Interviewer: The target is an MmcQ/YjbR family DNA-binding protein from an Actinomycetota bacterium: MTASAADDEFWEAAAPLLERPGVTRSTMMGYPCLRLHGDFFASWDPHQHALVVKLDRKTVTALIEKGLGEPFAPSGRPFREWVSVQASARQSWPDRLDAAFDCAVERAATPSVKRAR

The starting antibody Fv, numbered sequentially along each chain, is: VH: QVQLQESGPGLVKPSETLSLTCTVSGYSEGITYYDGWIRQPPGKGLEWIGSILTEDMISYNPSLKTRVTISVDTSKNQFSLKLSSVTAADTAVYYCARATDVEVGGTPHLLSGFNIWGQGTMVTVSS VL: QSALTQPPSASGSPGQSVTISCTGTSSDIGGRGLVSWYQQHPGKAPKLMIYEDSKRPSGVPDRFSGSKSGNTASLTVSGLQAEDEADYYCSSLIGFQVIVFGGGTKLTVL

Here is the predicted structure of the unmutated complex.
Amino acid sequence: MTASAADDEFWEAAAPLLERPGVTRSTMMGYPCLRLHGDFFASWDPHQHALVVKLDRKTVTALIEKGLGEPFAPSGRPFREWVSVQASARQSWPDRLDAAFDCAVERAATPSVKRAR
Amino acid sequence: QVQLQESGPGLVKPSETLSLTCTVSGYSEGITYYDGWIRQPPGKGLEWIGSILTEDMISYNPSLKTRVTISVDTSKNQFSLKLSSVTAADTAVYYCARATDVEVGGTPHLLSGFNIWGQGTMVTVSS
Amino acid sequence: QSALTQPPSASGSPGQSVTISCTGTSSDIGGRGLVSWYQQHPGKAPKLMIYEDSKRPSGVPDRFSGSKSGNTASLTVSGLQAEDEADYYCSSLIGFQVIVFGGGTKLTVL
């Protein structure tokens, strides 16, 4: 799979979300990503050939336990609110992206402690 | 506008912990960034130590991973480096650095490289 | 991988072009690792010259250009000027995981 072809699959899956208010096409550390009102909620890692999405901890745990996603652990420690979904399971990407968007909307509506990112 | 300044002891004894703080000053409203530590032994090249985007997204150089901790104190606009069990091989200039959002076609994009650097601080490991 | 391979030195006369190579493997540059280039004058902090393989930050002149093919990235400095004499480091950001630097190249303007 060429780098261009893999990026196209991510953007194809992401296209419906880009039509939603507040969703923007951006980069996260130079890699393709989606933001809702400036906050990251999904990215494509072409090095690992994986979609990475932000979900609540319970959902992340459930997906990993069911074998529907892998721990996102770039430094060896799994992130509790991010899950990785390999391109080999890309048919599930639209559902994962929709879930990540819903979580992002819920986070934007619920006050939380602000941090430097 | 944004400025980074390293601080900490310039001399550390072998087997002890090297501890540095980077203080961030200047305007930084509403932009995304990630912070890193890079070192450079005298007369040698740059070595990445680690980076932090969020408390849950911290990455370390695999060769240093067991000895390194990076942390953030948002109340003081600071991030810190601890490197335990130091030896003479840890003698270096230590830099803190930041990669920021930049505008591309009216949309912020978080850079893949560090565009803001501190001046660096020399840390010598010696008895 | 501990380091990307750069030539230890490069040189050119004023007005000429110089290309500095940065060679990695399929695990970094060749595996979609994003390449940056840094310029470092003696006693100074590094300055970002190129990010995302070929993009220039604001304020970096267009005579600095970057490219990437296979496992090799290149920095080309055209219209060489005396102030371009410095050390140059490449780096590769490998996914969201790690950053690896090259060993550095001392560029001399003759």

Designer: All the structures and binding effects we discuss are computed predictions rather than laboratory measurements.

Interviewer: The first candidate is L:Arg32→Met, in CDR-L1 of the light chain. The arginine touches target Ala3 and Pro46 and forms a salt bridge with Asp7. What's the change likely to do to binding?

Designer: Likely nothing. Methionine keeps the Pro46 contact, and its backbone hydrogen-bonds to target Tyr31. The salt bridge appears dispensable. The starting sequence remains our working design.

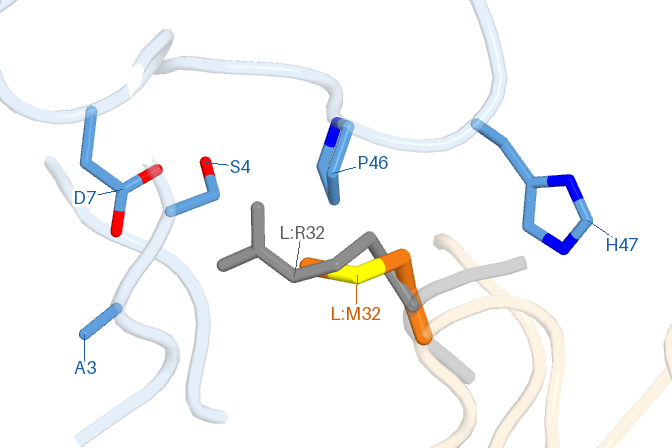
L:Arg32→Met near target Asp7 and Pro46, with the old side chain gray, the new one orange and target residues blue. Each close-up shows one of several predicted models, with close polar atoms joined by dashes; the text counts only contacts that most of the models share.

Interviewer: On the heavy chain, H:Ser59 in CDR-H2 grazes target Pro74 and Ser75, and H:Ser112 in CDR-H3 grazes Met29 and Gly30. I'm tempted to drop H:Ser59→Gly + H:Ser112→Arg from the panel. Would that mean missing a better binder?

Designer: No, drop it; predicted binding declines. The arginine rests against target Met29 and the glycine only skims Ser75, while H:Asp56 loses its salt bridge to target Arg80. Added flexibility or added bulk could be responsible, but the pair doesn't separate them.

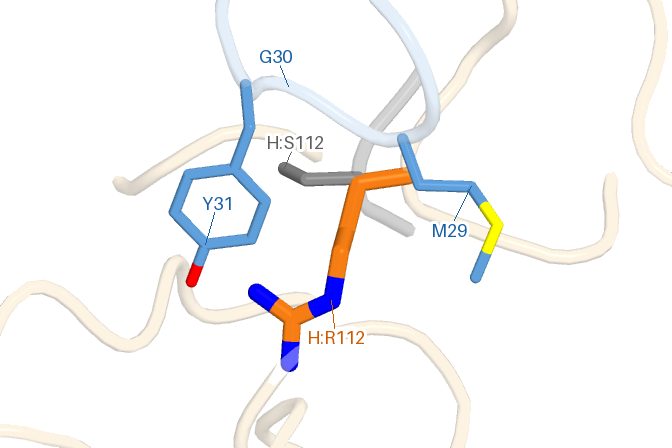
H:Ser112→Arg beside target Met29, Gly30 and Tyr31.

Interviewer: H:His109, in CDR-H3, lies against target Ser26 and Thr27. Is H:His109→Ser expected to increase affinity?

Designer: No; a decrease is expected. Serine only brushes those residues and Arg35, so it is probably too short to cover this strand. The H:Asp56 salt bridge and the contact between H:Tyr33 and target Ala116 also disappear.

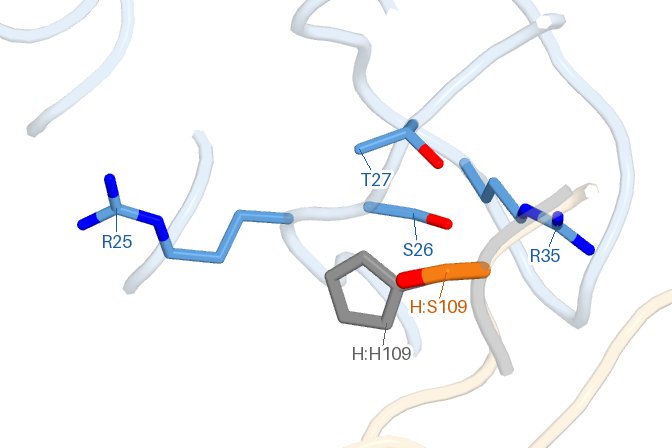
H:His109→Ser near target Ser26, Thr27 and Arg35.

Interviewer: Next door, H:Leu110 nestles against target Met29 and Phe40, with backbone hydrogen bonds to Thr27 and Gly30. What's H:Leu110→Met likely to do?

Designer: Likely nothing to binding. Methionine preserves all those contacts. The hydrogen bonds use the main chain, and either hydrophobic side chain seems to suit this nonpolar patch.

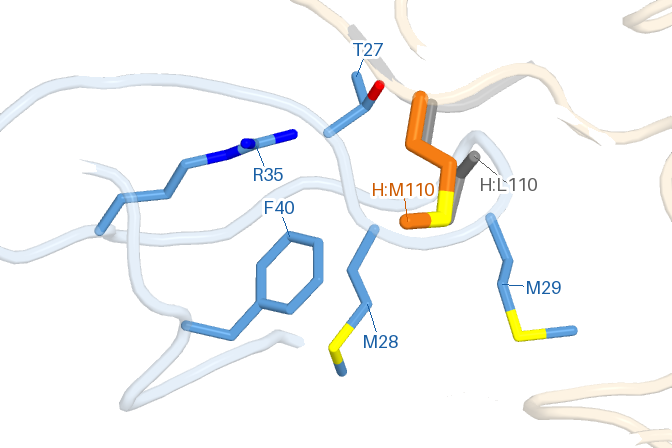
H:Leu110→Met among target Thr27, Met29 and Phe40.

Interviewer: H:Ile58, in CDR-H2, makes only glancing contact with target Ser75 and Phe79. Would dropping H:Ile58→Leu mean missing a better binder?

Designer: No, it's predicted to bind about the same. Its backbone gains a hydrogen bond to target Ser75, but heavy-chain contacts with Arg35, Arg80 and Ala116 are lost elsewhere, perhaps offsetting that.

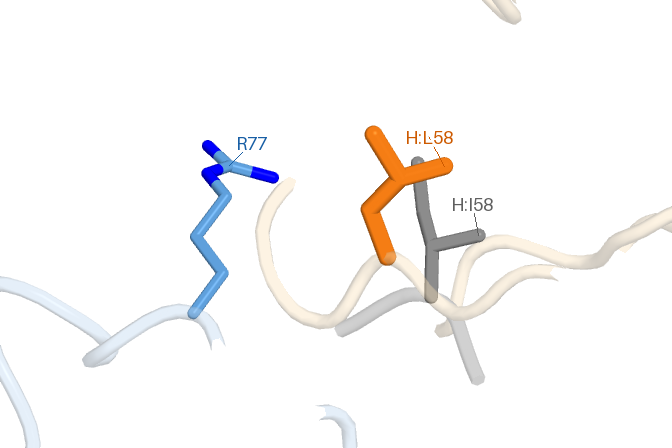
H:Ile58→Leu near target Arg77.

Interviewer: Back to L:Arg32, with its Ala3 and Pro46 contacts and its bridge to Asp7. Is L:Arg32→Lys expected to raise affinity?

Designer: No change is expected. Lysine keeps the positive charge yet holds only the Pro46 contact, again suggesting that the bridge contributes little.

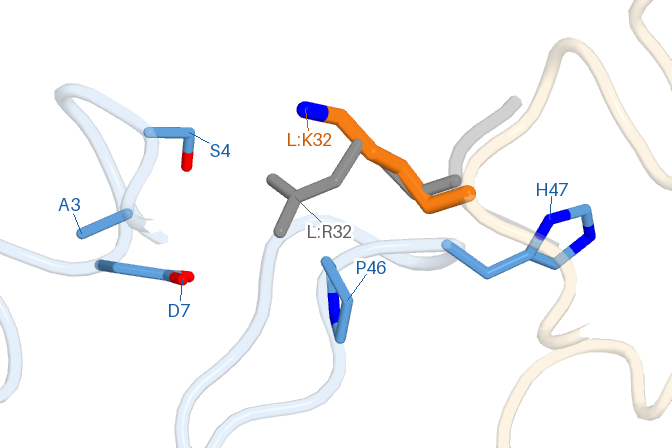
L:Arg32→Lys near target Asp7 and Pro46.

Interviewer: L:Phe96, in CDR-L3, sits among target Met28, Met29, Tyr31, Ser43, Asp45 and Phe72. What's the likely effect of L:Phe96→Arg on binding?

Designer: It likely diminishes it. Arginine still touches Met29 and Tyr31, and hydrogen-bonds to Ser43 and the backbones of Met28 and Trp44, but the Phe72 contact goes. I infer that those bonds can't repay replacing an aromatic ring with a charge in a largely hydrophobic pocket.

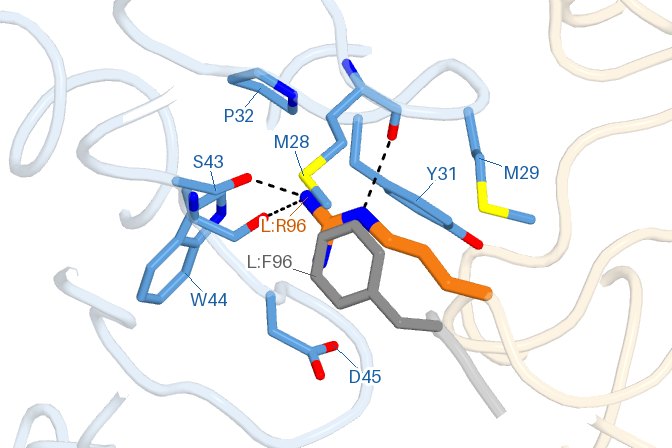
L:Phe96→Arg among target Met28, Met29, Tyr31, Ser43 and Trp44.

Interviewer: H:Pro108, in CDR-H3, hydrogen-bonds through its backbone to target Ser26. If I drop H:Pro108→Leu, do I miss a better binder?

Designer: No, predicted binding is about the same. Leucine keeps that bond, so proline's ring seems unnecessary for it. Nearby, H:His109 gains a hydrogen bond to target Thr27 as H:Leu110 loses one.

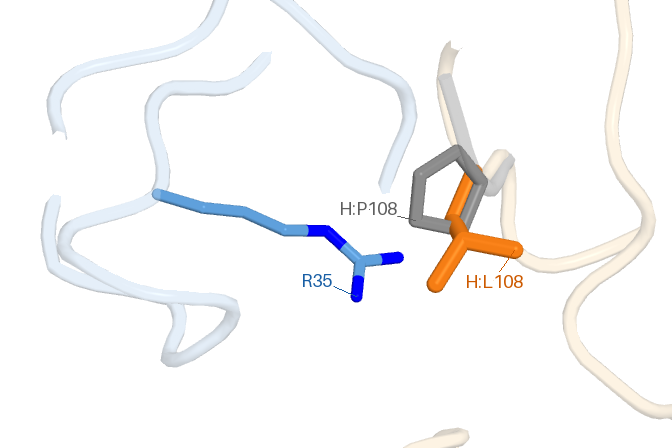
H:Pro108→Leu near target Arg35.

Interviewer: Consider H:His109 again, against target Ser26 and Thr27. Is H:His109→Gln expected to increase affinity?

Designer: No; it's expected to hold steady. Glutamine leans on Ser26 and hydrogen-bonds to the Thr27 backbone. The Arg80 and Ala116 contacts vanish just as with serine, so the difference between the two probably lies in glutamine's longer reach.

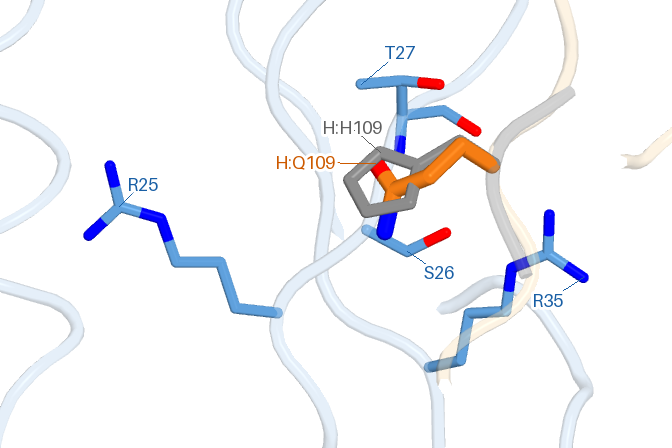
H:His109→Gln near target Ser26 and Thr27.

Interviewer: L:Arg32 still meets target Ala3, Asp7 and Pro46, while L:Glu52 in CDR-L2 touches Gly30. What's L:Arg32→Asn + L:Glu52→His likely to do to binding?

Designer: Likely diminish it. Asparagine retains only Pro46, histidine hardly reaches Gly30, and the H:Asp56 salt bridge is lost. Since L:Arg32 has tolerated other replacements, I suspect L:Glu52→His, but neither change is tested alone.

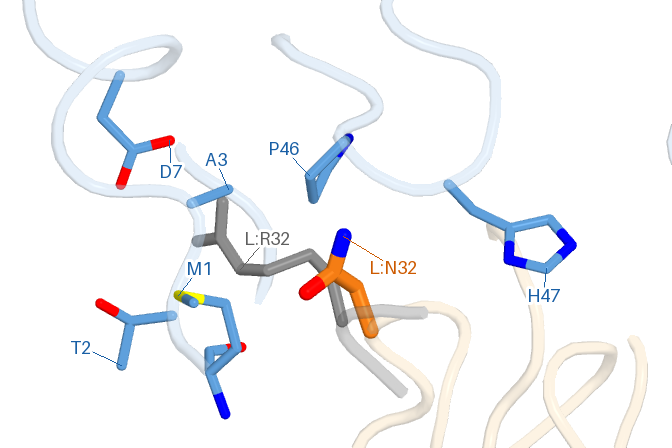
L:Arg32→Asn near target Ala3, Asp7 and Pro46.

Interviewer: I'm tempted to drop L:Arg32→His, which replaces that same arginine beside Ala3, Asp7 and Pro46. Would I miss a better binder?

Designer: Yes, keep it; it's predicted to bind better and enters the working design. Histidine rests on target Pro46, and its backbone hydrogen-bonds to Tyr31. A compact ring may fit well against proline, but methionine makes the same contacts without benefit, so contacts alone don't explain the gain.

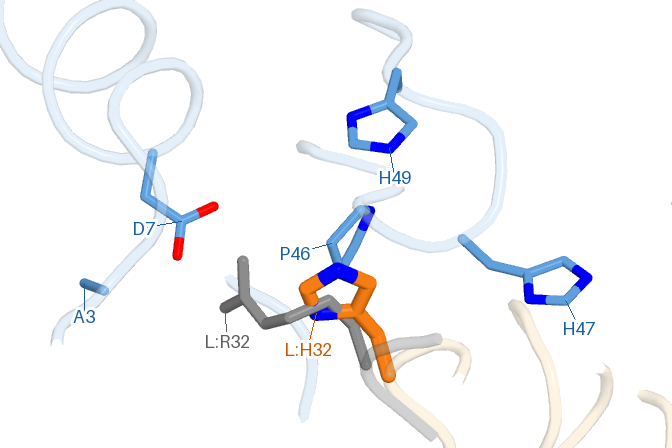
L:Arg32→His near target Pro46, His47 and His49.

Interviewer: In this working design, H:Tyr33 in CDR-H1 touches target Arg117, and L:Ile94 in CDR-L3 touches His47. Is H:Tyr33→His + L:Ile94→Val expected to increase affinity?

Designer: No change is expected. Valine still reaches His47, while the histidine has no lasting target contact. The tyrosine's hold on the target's tail may matter little, although the changes could offset each other.

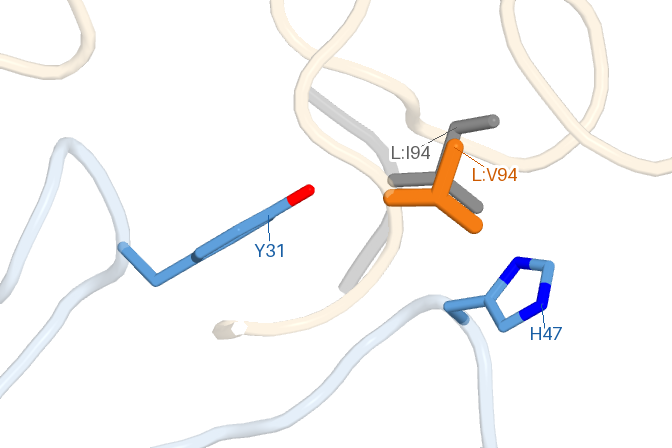
L:Ile94→Val beside target Tyr31 and His47.

Interviewer: H:Ser59 now just skims target Ser75. What's H:Ser59→Asp likely to do to binding?

Designer: Likely diminish it. Aspartate approaches target Arg77 without forming a salt bridge. Its neighbors lose contacts, H:Met57 with target Trp82 and H:Ile58 with Ser75, and L:His32 loses its bond to Tyr31. An unpaired charge may unsettle the fit of this loop.

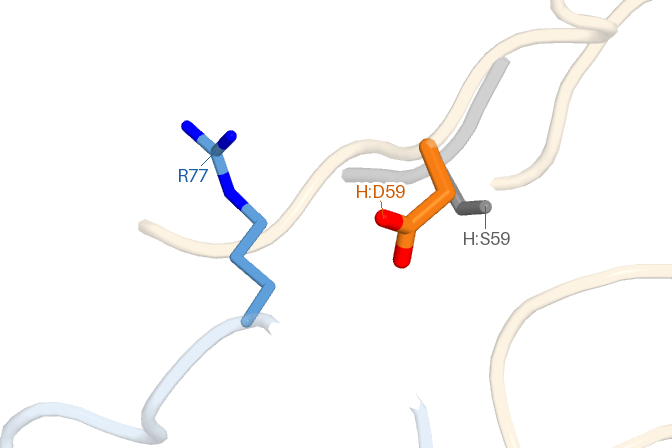
H:Ser59→Asp near target Arg77, with the old binder laid onto the new pose.

Interviewer: H:Thr32, in CDR-H1, hydrogen-bonds to target Arg35 and touches Phe40. Would dropping H:Thr32→Lys mean missing a better binder?

Designer: Yes; predicted binding improves, so it joins L:Arg32→His in the working design. Lysine gives up the Arg35 bond but lies along target Asp39 and Phe40 and forms a salt bridge with Asp39. Its length probably lets it keep the nonpolar contact while bringing a positive charge to the acid.

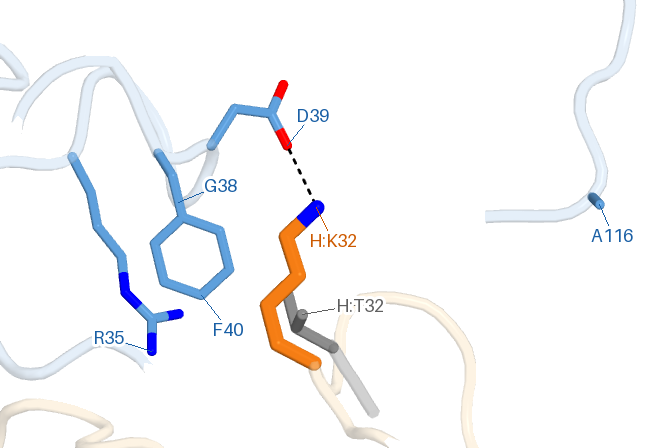
H:Thr32→Lys near target Arg35, Asp39 and Phe40.

Interviewer: L:Gly31 in CDR-L1 and L:Gly95 in CDR-L3 make backbone hydrogen bonds to target His47 and Tyr31, respectively. Is L:Gly31→Lys + L:Gly95→Arg expected to increase affinity?

Designer: Yes, an increase is expected, and both are carried forward. The lysine loses the His47 bond and merely brushes target Thr2. The arginine keeps the Tyr31 bond and extends to Pro74, lying against it and hydrogen-bonding to its backbone. H:Asp56 also gains bonds to the backbones of target Arg80 and Glu81, though some backbone bonds elsewhere go. Spanning Tyr31 and Pro74 plausibly helps, but the credit belongs to the pair.

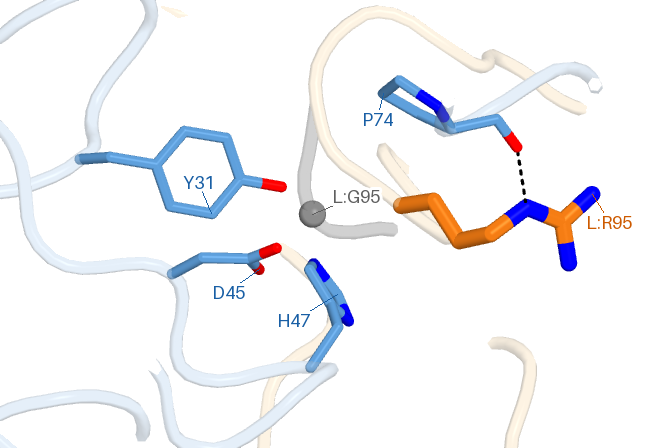
L:Gly95→Arg near target Tyr31 and Pro74.

Interviewer: In this updated design, H:Ile58 lightly touches target Ser75, Arg77 and Phe79. What's H:Ile58→Leu likely to do to binding here?

Designer: Likely nothing, so isoleucine stays. Leucine contacts Arg77 and hydrogen-bonds to it through the backbone, while H:Asp56 loses some contact with target Glu81. Either isomer seems acceptable at this edge.

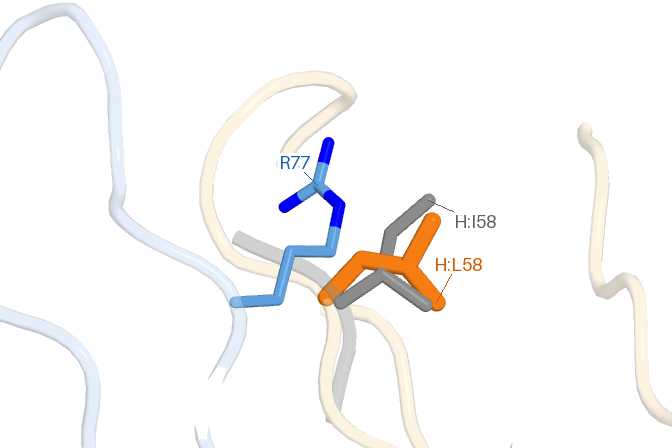
H:Ile58→Leu beside target Arg77.

Interviewer: Which design comes out best overall?

Designer: The one carrying H:Thr32→Lys + L:Gly31→Lys + L:Arg32→His + L:Gly95→Arg. It is predicted to bind far better than the start, with a confidently modelled interface. Its sequence is: VH: QVQLQESGPGLVKPSETLSLTCTVSGYSEGIKYYDGWIRQPPGKGLEWIGSILTEDMISYNPSLKTRVTISVDTSKNQFSLKLSSVTAADTAVYYCARATDVEVGGTPHLLSGFNIWGQGTMVTVSS VL: QSALTQPPSASGSPGQSVTISCTGTSSDIGKHGLVSWYQQHPGKAPKLMIYEDSKRPSGVPDRFSGSKSGNTASLTVSGLQAEDEADYYCSSLIRFQVIVFGGGTKLTVL

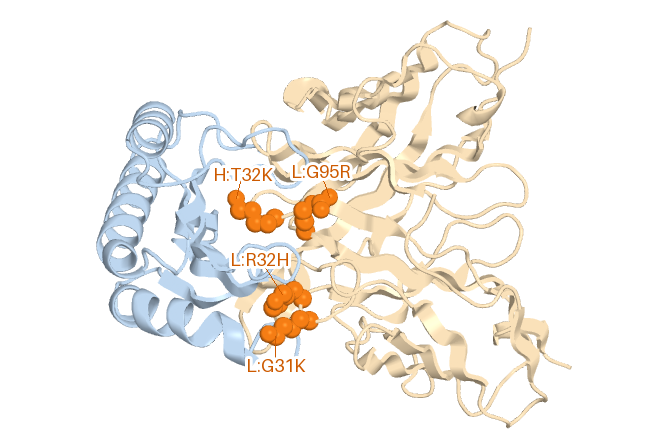
The whole final complex, with the target pale blue, the binder pale orange and side chains that differ from the start as orange spheres.

Interviewer: So what does this target want from a binder?

Designer: The predictions favor hydrophobic cover around target Met28, Met29, Tyr31, Phe40 and Phe72, supplied by L:Phe96 and by leucine or methionine at H:110. They favor backbone hydrogen bonds from CDR-H3 along target Ser26 to Gly30, with histidine or glutamine at H:109.

Around that core, they favor lysine at H:32 for target Asp39, histidine at L:32 against Pro46, and arginine at L:95 reaching Pro74, tested only together with lysine at L:31. The best model also pairs H:Asp101 with target Arg35 and H:Asp56 with Arg80, though neither aspartate is varied.

They argue against arginine in the L:96 pocket, shortening H:109 to serine, and aspartate at H:59, as well as the pairs H:Ser59→Gly + H:Ser112→Arg and L:Arg32→Asn + L:Glu52→His. Charge appears most useful where it reaches a partner while preserving the nonpolar contacts around it.